The target is a two-component response regulator from Gammaproteobacteria.

Target sequence: MPSAMTQLQNSILLIDDEPQIRKFLRISLNAQGYRVLEAGTGEEGLAQAALNRPDLVVLDLMLPGEDGLSICRQVRPQFDGPILMLTARTDDMDEVLGLEMGADDYVCKPVRPRVLLARIRALLRRSEAPEAGAPAADSKRLAFGRLVIDNAMREAWLDGTTIELTSAEFDLLWLLAANAGRILSREEIFNALRGIEYDGQDRSIDVRISRIRPKIGDDPMHPRLIKTVRSKGYLFVGEG

Starting minibinder sequence: QKSYDEFDPEEMKEFLRLFEENADDFDEEVIKESEEKIEKVSGAQREVMRFLLDFAEEGIPFEEVINIMKEYLR

Predicted complex (target, then binder):
């Protein structure tokens, strides 16, 4: 089966109305070893996501005559893979709403190359097969009371029930749990997960934490597992 | 009219030439000249040229940046 060989060339669907930007991003991503599919409209993008089943969707919020957040909402039910949003530089609310609508991450325009590539690489790590990369069964499993997190399988369970985590949510949860007992600053988290400089204004970590807490049975109002340490960062408590 | 399709291939070719001529010594003066060329264009072309300069400043090999520009112009 050629599936193992084809994972070296992931496919990306790029939904962006501006032909010059789309062409440039295609060429740039092709240079990084990705196969790129293009859509100039949200409607075309929805059709291509269903037909061609890309490994990742990059969606521009600034589609003329279309609500980019609405497109994200429409892609999500028919596409299980990661969705990366391109947002306007000044639209913090678009970033928050995009993540609430089901996007897995975002990049602000103008698009910085290393940010874009780091986000794509982080999101695609979710597609790695556990048996392909994990000969030792228990080397990457952590347990905290009723919560079990397995990095080789990229799955988590609460009381034996699978927790539905996006790739970005899993990566953050694992990072925190693997460093249980140690306060991780937002800068440390950014460096570990995204490979980019933390700008001090990015709220994506805070949003992601707020989404993770209820999924792992942590009370958002009085968290016991993931504690916010004011002005320092986040602490995963090692005992549950 | 011009605001919708303001791509100027000659400006992009000049941008490429600037990178090719200075690939071995991309100093502050070349960065300043790159910024001046970026300011001469608008819209999508400005975004593309800004992205290319960011590639170079972030340490992507100049040969790779030059090849992207050449393919873009093709």
């Amino acid at each position: 089966m050629p599936s193992a060989m084809t994972q070296l060339q992931n496919s990306i669907l790029l939904i962006d109305d501006e032909p010059q930007i789309r062409k440039f991003l295609r060429i740039s991503l092709n240079a990084q070893g990705y196969r790129v599919l293009e859509a100039g409209t949200g409607e075309e993008g929805l059709a291509q996501a269903a037909l061609n089943r890309p490994d990742l969707v990059v969606l521009d919020l600034m589609l003329p005559g279309e609500d980019g957040l609405s497109i994200c909402r429409q892609v999500r039910p028919q596409f299980d893979g990661p969705i990366l949003m391109l947002t306007a530089r000044t639209d913090d609310m678009d970033e928050v709403l995009g993540l609430e609508m089901g996007a897995d991450d975002y990049v602000c325009k103008p698009v910085r190359p290393r940010v874009l590539l780091a986000r794509i690489r982080a999101l695609l790590r979710r597609s790695e097969a556990p048996e392909a990369g994990a000969p030792a069964a228990d080397s990457k499993r952590l347990a905290f009371g009723r919560l079990v997190i397995d990095n080789a399988m990229r799955e988590a369970w609460l009381d034996g029930t699978t927790i539905e985590l996006t790739s970005a949510e899993f990566d953050l949860l694992w990072l925190l749990a693997a460093n249980a007992g140690r306060i991780l600053s937002r800068e440390e988290i950014f460096n570990a997960l995204r490979g980019i400089e933390y700008d001090g204004q990015d709220r994506s970590i805070d949003v992601r934490i707020s989404r993770i807490r209820p999924k792992i049975g942590d009370d958002p109002m009085h968290p016991r597992l993931i504690k916010t340490v004011r002005s320092k960062g986040y602490l995963f408590v090692g005992e549950g | 009219q011009k605001s919708y399709d303001e791509f100027d291939p000659e400006e992009m070719k000049e941008f490429l030439r600037l990178f090719e001529e200075n690939a071995d010594d991309f100093d502050e003066e070349v960065i300043k000249e790159s910024e001046e060329k970026i300011e001469k264009v608008s819209g999508a072309q400005r975004e593309v040229m800004r992205f290319l300069l960011d590639f170079a400043e972030e340490g992507i090999p100049f040969e790779e940046v030059i090849n992207i520009m050449k393919e873009y112009l093709r």

All structures and outcomes here are computed predictions, and none has been confirmed by experiment.

## E58F

The E58F change seems to hurt predicted binding relative to the starting design, the first incumbent. E58, in binder helix 3, lies against target R114 and hydrogen-bonds to its backbone. Phenylalanine cannot make that side-chain bond, a possible cause, though the variant has no reliable pose to inspect.

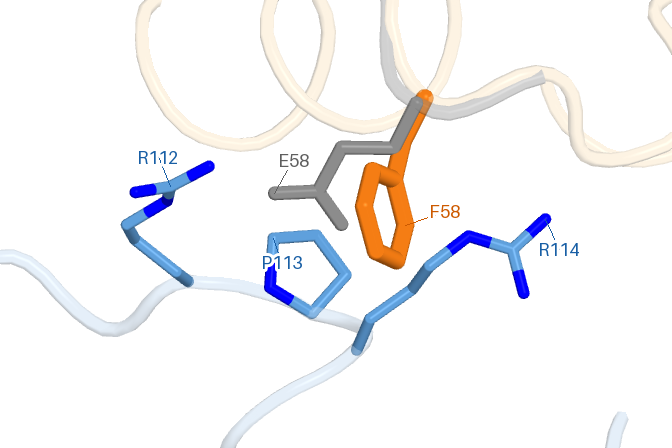
E58F overlaid on the earlier pose, with the old side chain gray, the new one orange and target R112, P113 and R114 blue. Each close-up shows one of several predicted models, with close polar atoms joined by dashes; the text counts only contacts that most of the models share.

## E58Y

Variant E58Y behaves as a compromised binder in the prediction, and its placement is uncertain. Adding a hydroxyl to the ring does not rescue it, which suggests that the site beside target R114 prefers an acidic side chain to an aromatic one.

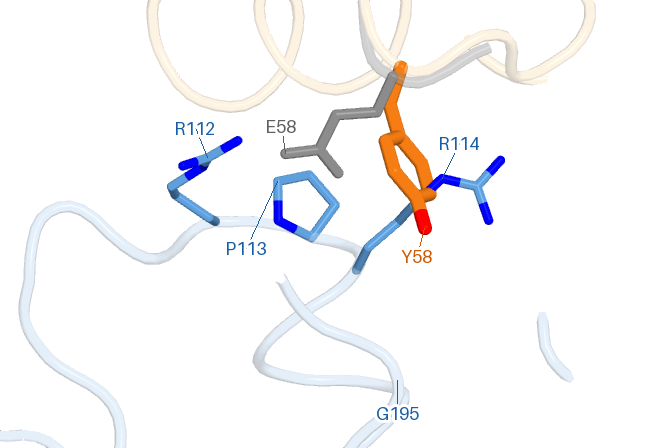
E58Y overlaid on the earlier pose, near target R112, P113 and R114.

## E71K

After E71K, the binder is expected to lose affinity relative to the incumbent. E71, in binder helix 4, rests against target I27. The lysine variant cannot be placed with confidence, and that nonpolar contact does not explain why reversing the charge should matter.

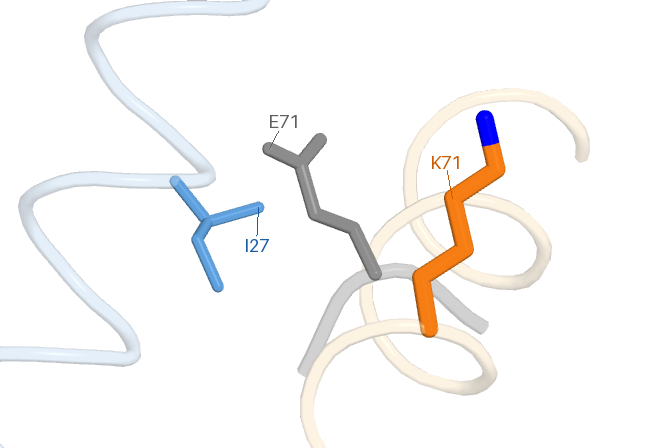
E71K superimposed on the earlier pose, beside target I27.

## A44K

Relative to the incumbent, A44K makes the design a poorer predicted binder. The small A44 of binder helix 3 fits against target E18 and I21. Lysine may be too long for that space, although no dependable pose is available to show it.

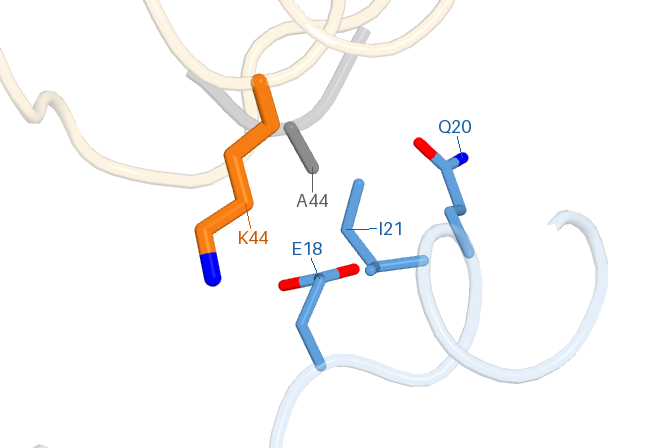
A44K with target E18, Q20 and I21.

## F51I

The F51I variant looks like a worse binder than the incumbent when modelled. F51, in binder helix 3, covers a hydrophobic patch formed by target F24, L25, V111 and P113. With isoleucine the binding mode is unresolved, perhaps because the shorter, branched side chain cannot span the patch.

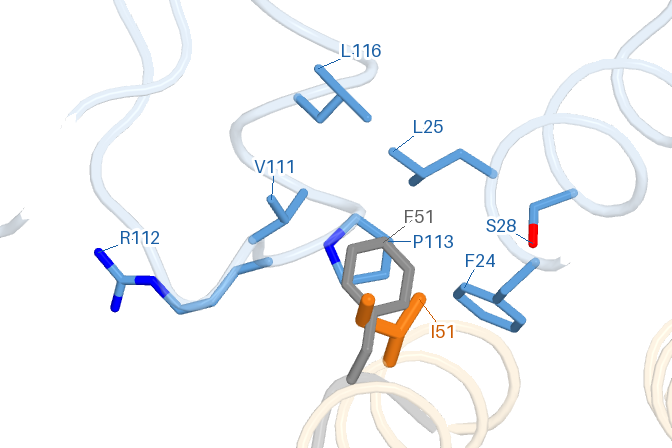
F51I among target residues including F24, L25, V111 and P113.

## F55N

What F55N does to predicted binding is weaken it. F55, a turn further along binder helix 3, contacts target S28 and P113. Asparagine leaves the pose in doubt and probably offers too little nonpolar surface to the proline. The starting design remains the incumbent.

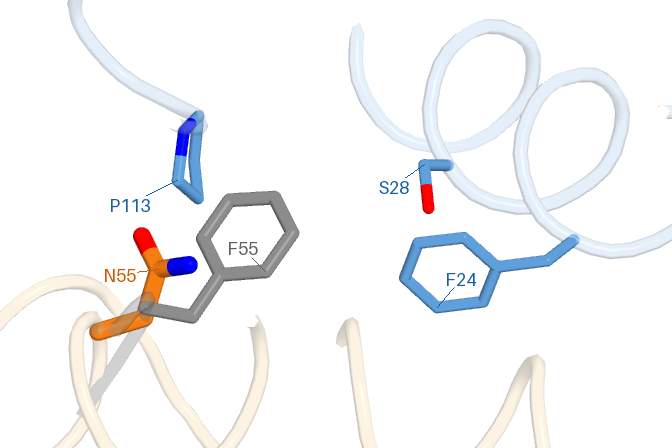
F55N overlaid on the earlier pose, with target F24, S28 and P113.

## I60F

The I60F change seems to help predicted binding greatly. I60, in the binder loop between helices 3 and 4, makes no consistent target contact, whereas F60 meets target P113, R114 and L117. The larger ring appears to extend the interface onto a surface that isoleucine misses. I60F is carried forward.

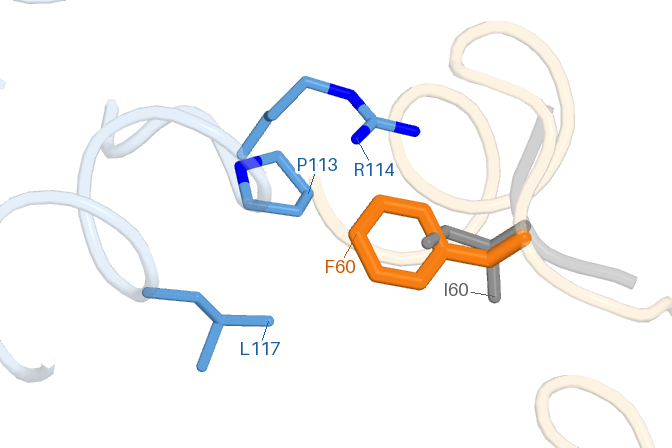
I60F with target P113, R114 and L117.

## Y72R

Variant Y72R behaves as a severely compromised binder in the prediction. Y72, in binder helix 4, lies against target K23, F24 and I27, and hydrogen-bonds to target Q20 and, through its own backbone, to K23. The arginine variant has no trustworthy pose. A charged side chain is probably a poor substitute for the ring's packing.

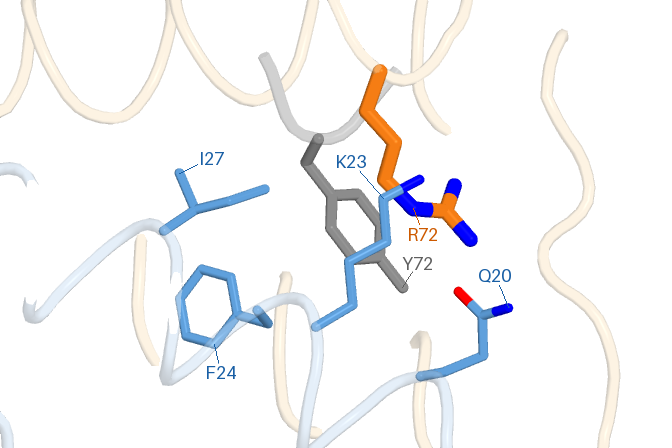
Y72R superimposed on the earlier pose, with target Q20, K23, F24 and I27.

## F60E

After F60E, the binder is expected to show a large loss in affinity. Glutamate gives up the ring's contacts with target P113, R114 and L117 and forms no steady ones of its own, even with the arginine. Binder F51 also loses target L116, while binder F55 trades target S28 for L117. The result supports aromatic packing as the source of the benefit from F60, which stays.

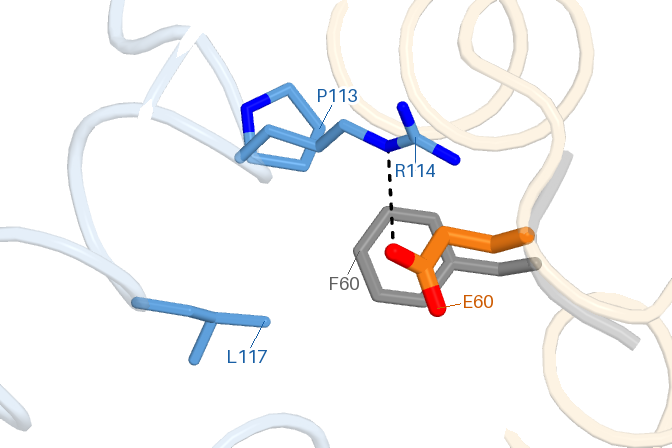
F60E with target P113, R114 and L117.

## V48I

Relative to the incumbent, V48I makes the design a better predicted binder. V48, in binder helix 3, touches only target F24. Isoleucine keeps that contact and also reaches target Q20 and I21, so its extra carbon plausibly fills a gap against the target helix. V48I joins I60F in the incumbent.

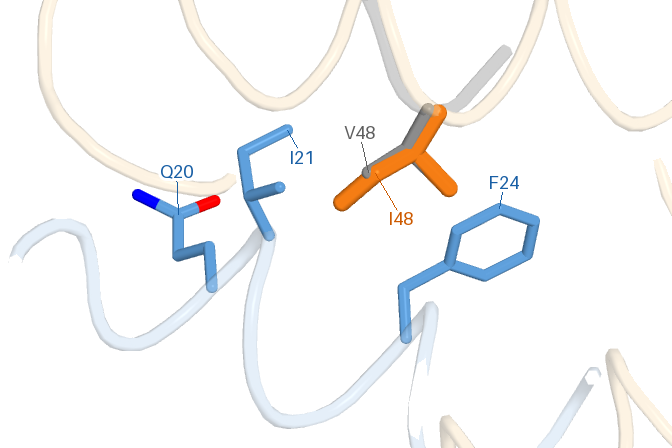
V48I with target Q20, I21 and F24.

## R74Q

The R74Q variant looks like neither a better nor a worse binder than the incumbent when modelled. The binder's C-terminal R74 has no stable contact with the target, and glutamine only grazes target K23. The position seems peripheral, and the mutation is not kept.

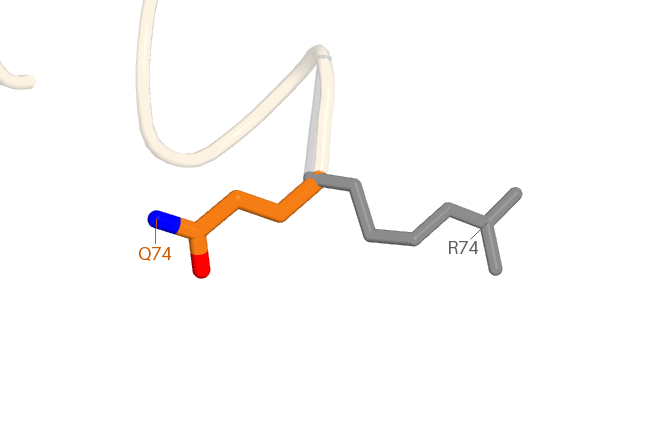
R74Q with the old binder overlaid on the new pose and no target residue close enough to draw.

## E71F

What E71F does to predicted binding is weaken it. Phenylalanine contacts target I27, as glutamate does, and gains no new partner. Elsewhere, binder F60 loses target P113. The ring may shift the binder enough to loosen packing at the loop, so a more hydrophobic side chain need not help even beside an isoleucine.

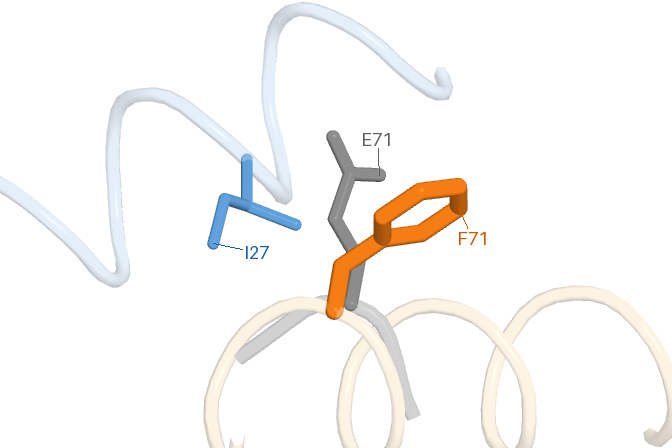
E71F beside target I27.

## Y72E

The Y72E change seems to hurt predicted binding badly. Glutamate forms a salt bridge with target K23 but loses the backbone hydrogen bond to it, along with the packing against target F24 and I27.

The surrounding contacts also rearrange. Binder V65 and M69 pick up target I27 and F24, respectively, while binder A44, F55 and I68 lose target Q20, S28 and F24, in that order. The new charge pair apparently cannot make up for the missing ring.

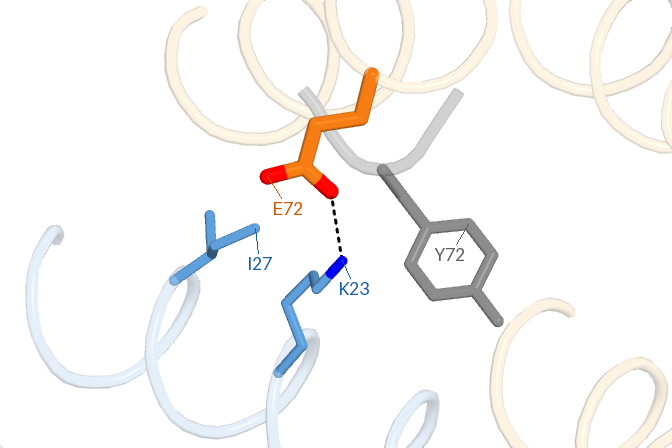
Y72E with target K23 and I27, the old binder overlaid on the new pose.

## E71W

Variant E71W behaves as a heavily compromised binder in the prediction. It has no reliable placement, so the fate of the contact with target I27 is unknown. Lysine, phenylalanine and tryptophan are all larger than glutamate and all remove its negative charge, so either size or charge could account for the losses.

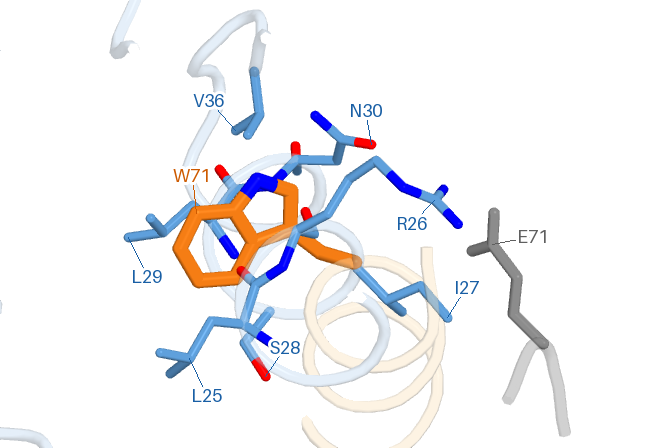
E71W overlaid on the earlier pose, near target residues including R26, I27 and N30.

## E33R

After E33R, the binder is expected to match the incumbent in affinity. Position 33 lies in binder helix 2, and neither side chain engages the target consistently, which likely explains why the charge reversal is tolerated. E33 is retained.

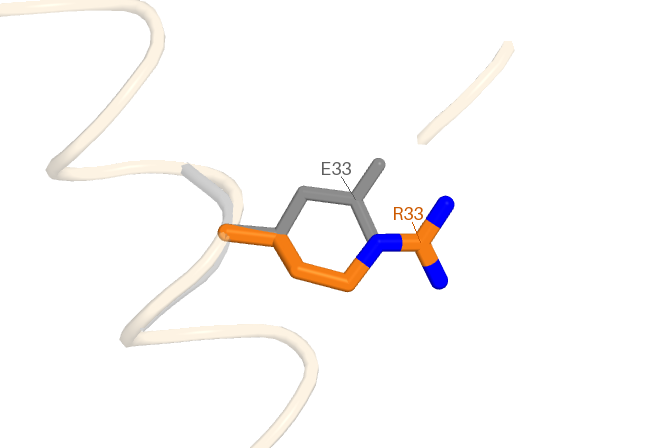
E33R with the old binder superimposed on the new pose and no target residue within drawing range.

## F55M

Relative to the incumbent, F55M makes the design a better predicted binder. Methionine keeps the contact with target P113 and drops the one with target S28, so the contacts alone do not explain the gain. Given the loss with asparagine, the site may need a nonpolar side chain, with a flexible one fitting more easily than a ring. F55M is carried forward.

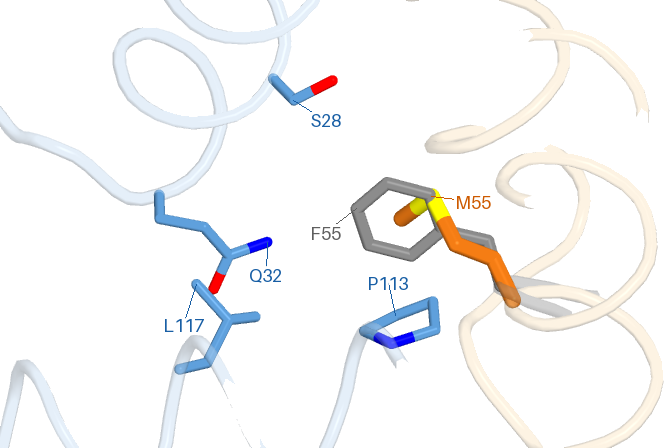
F55M with target S28, Q32, P113 and L117.

## Y4N

The Y4N variant looks no better and no worse than the incumbent in predicted binding. Y4, in a loop near the binder's N-terminus, hydrogen-bonds to target D17 and leans on target E18 and P19. Asparagine holds none of these contacts, which suggests that they contribute little. The mutation is not kept.

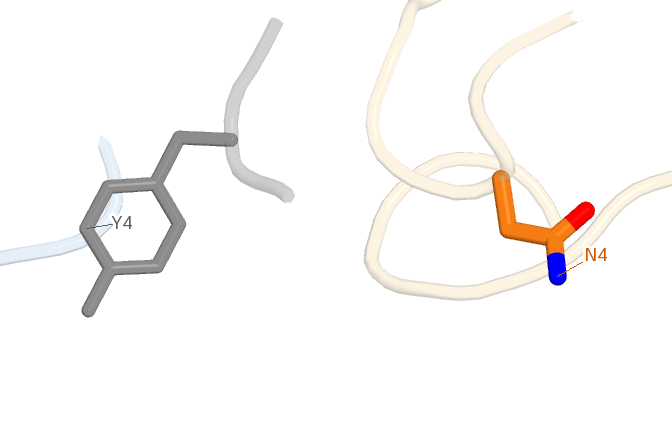
Y4N with the old binder overlaid on the new pose and no target residue near enough to show.

## Final design

The best design carries V48I, F55M and I60F. It ranks far above the start in predicted binding, and its interface is modelled with confidence.

Final sequence: QKSYDEFDPEEMKEFLRLFEENADDFDEEVIKESEEKIEKVSGAQREIMRFLLDMAEEGFPFEEVINIMKEYLR

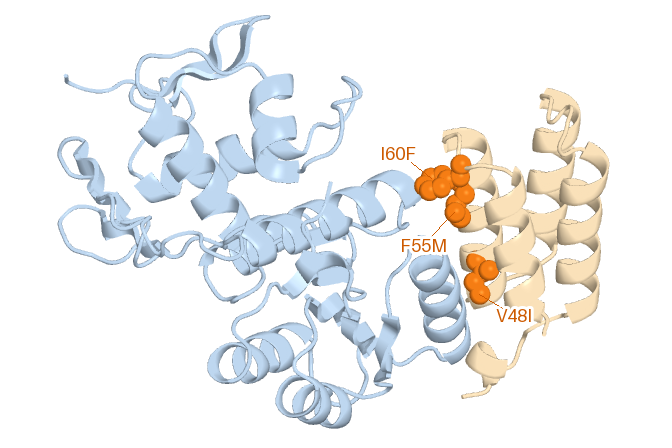
The final complex, with the target pale blue, the binder pale orange and the V48I, F55M and I60F side chains as orange spheres.

## What the predictions favor

The predictions favor nonpolar packing across two neighboring target surfaces, the helix face around I21, F24 and I27 and the patch from P113 to L117. On the helix face, they prefer isoleucine to valine at binder position 48, alanine to lysine at 44, and tyrosine to either charged replacement at 72. Binder F51 bridges both surfaces and appears to need the reach of its ring. Around target P113, the preferred binder residues are a flexible, nonpolar methionine at 55, an aromatic phenylalanine at 60 and an acidic glutamate at 58. In the final model, that glutamate forms a salt bridge with target R112 and hydrogen bonds with target R114.

Binder positions 4, 33 and 74 each tolerate the one mutation tried. The predictions argue against aromatic rings at 58, a small polar residue at 55, larger replacements for glutamate at 71, and exchanging the ring at 60 or 72 for a charge, even when an opposite charge lies nearby on the target.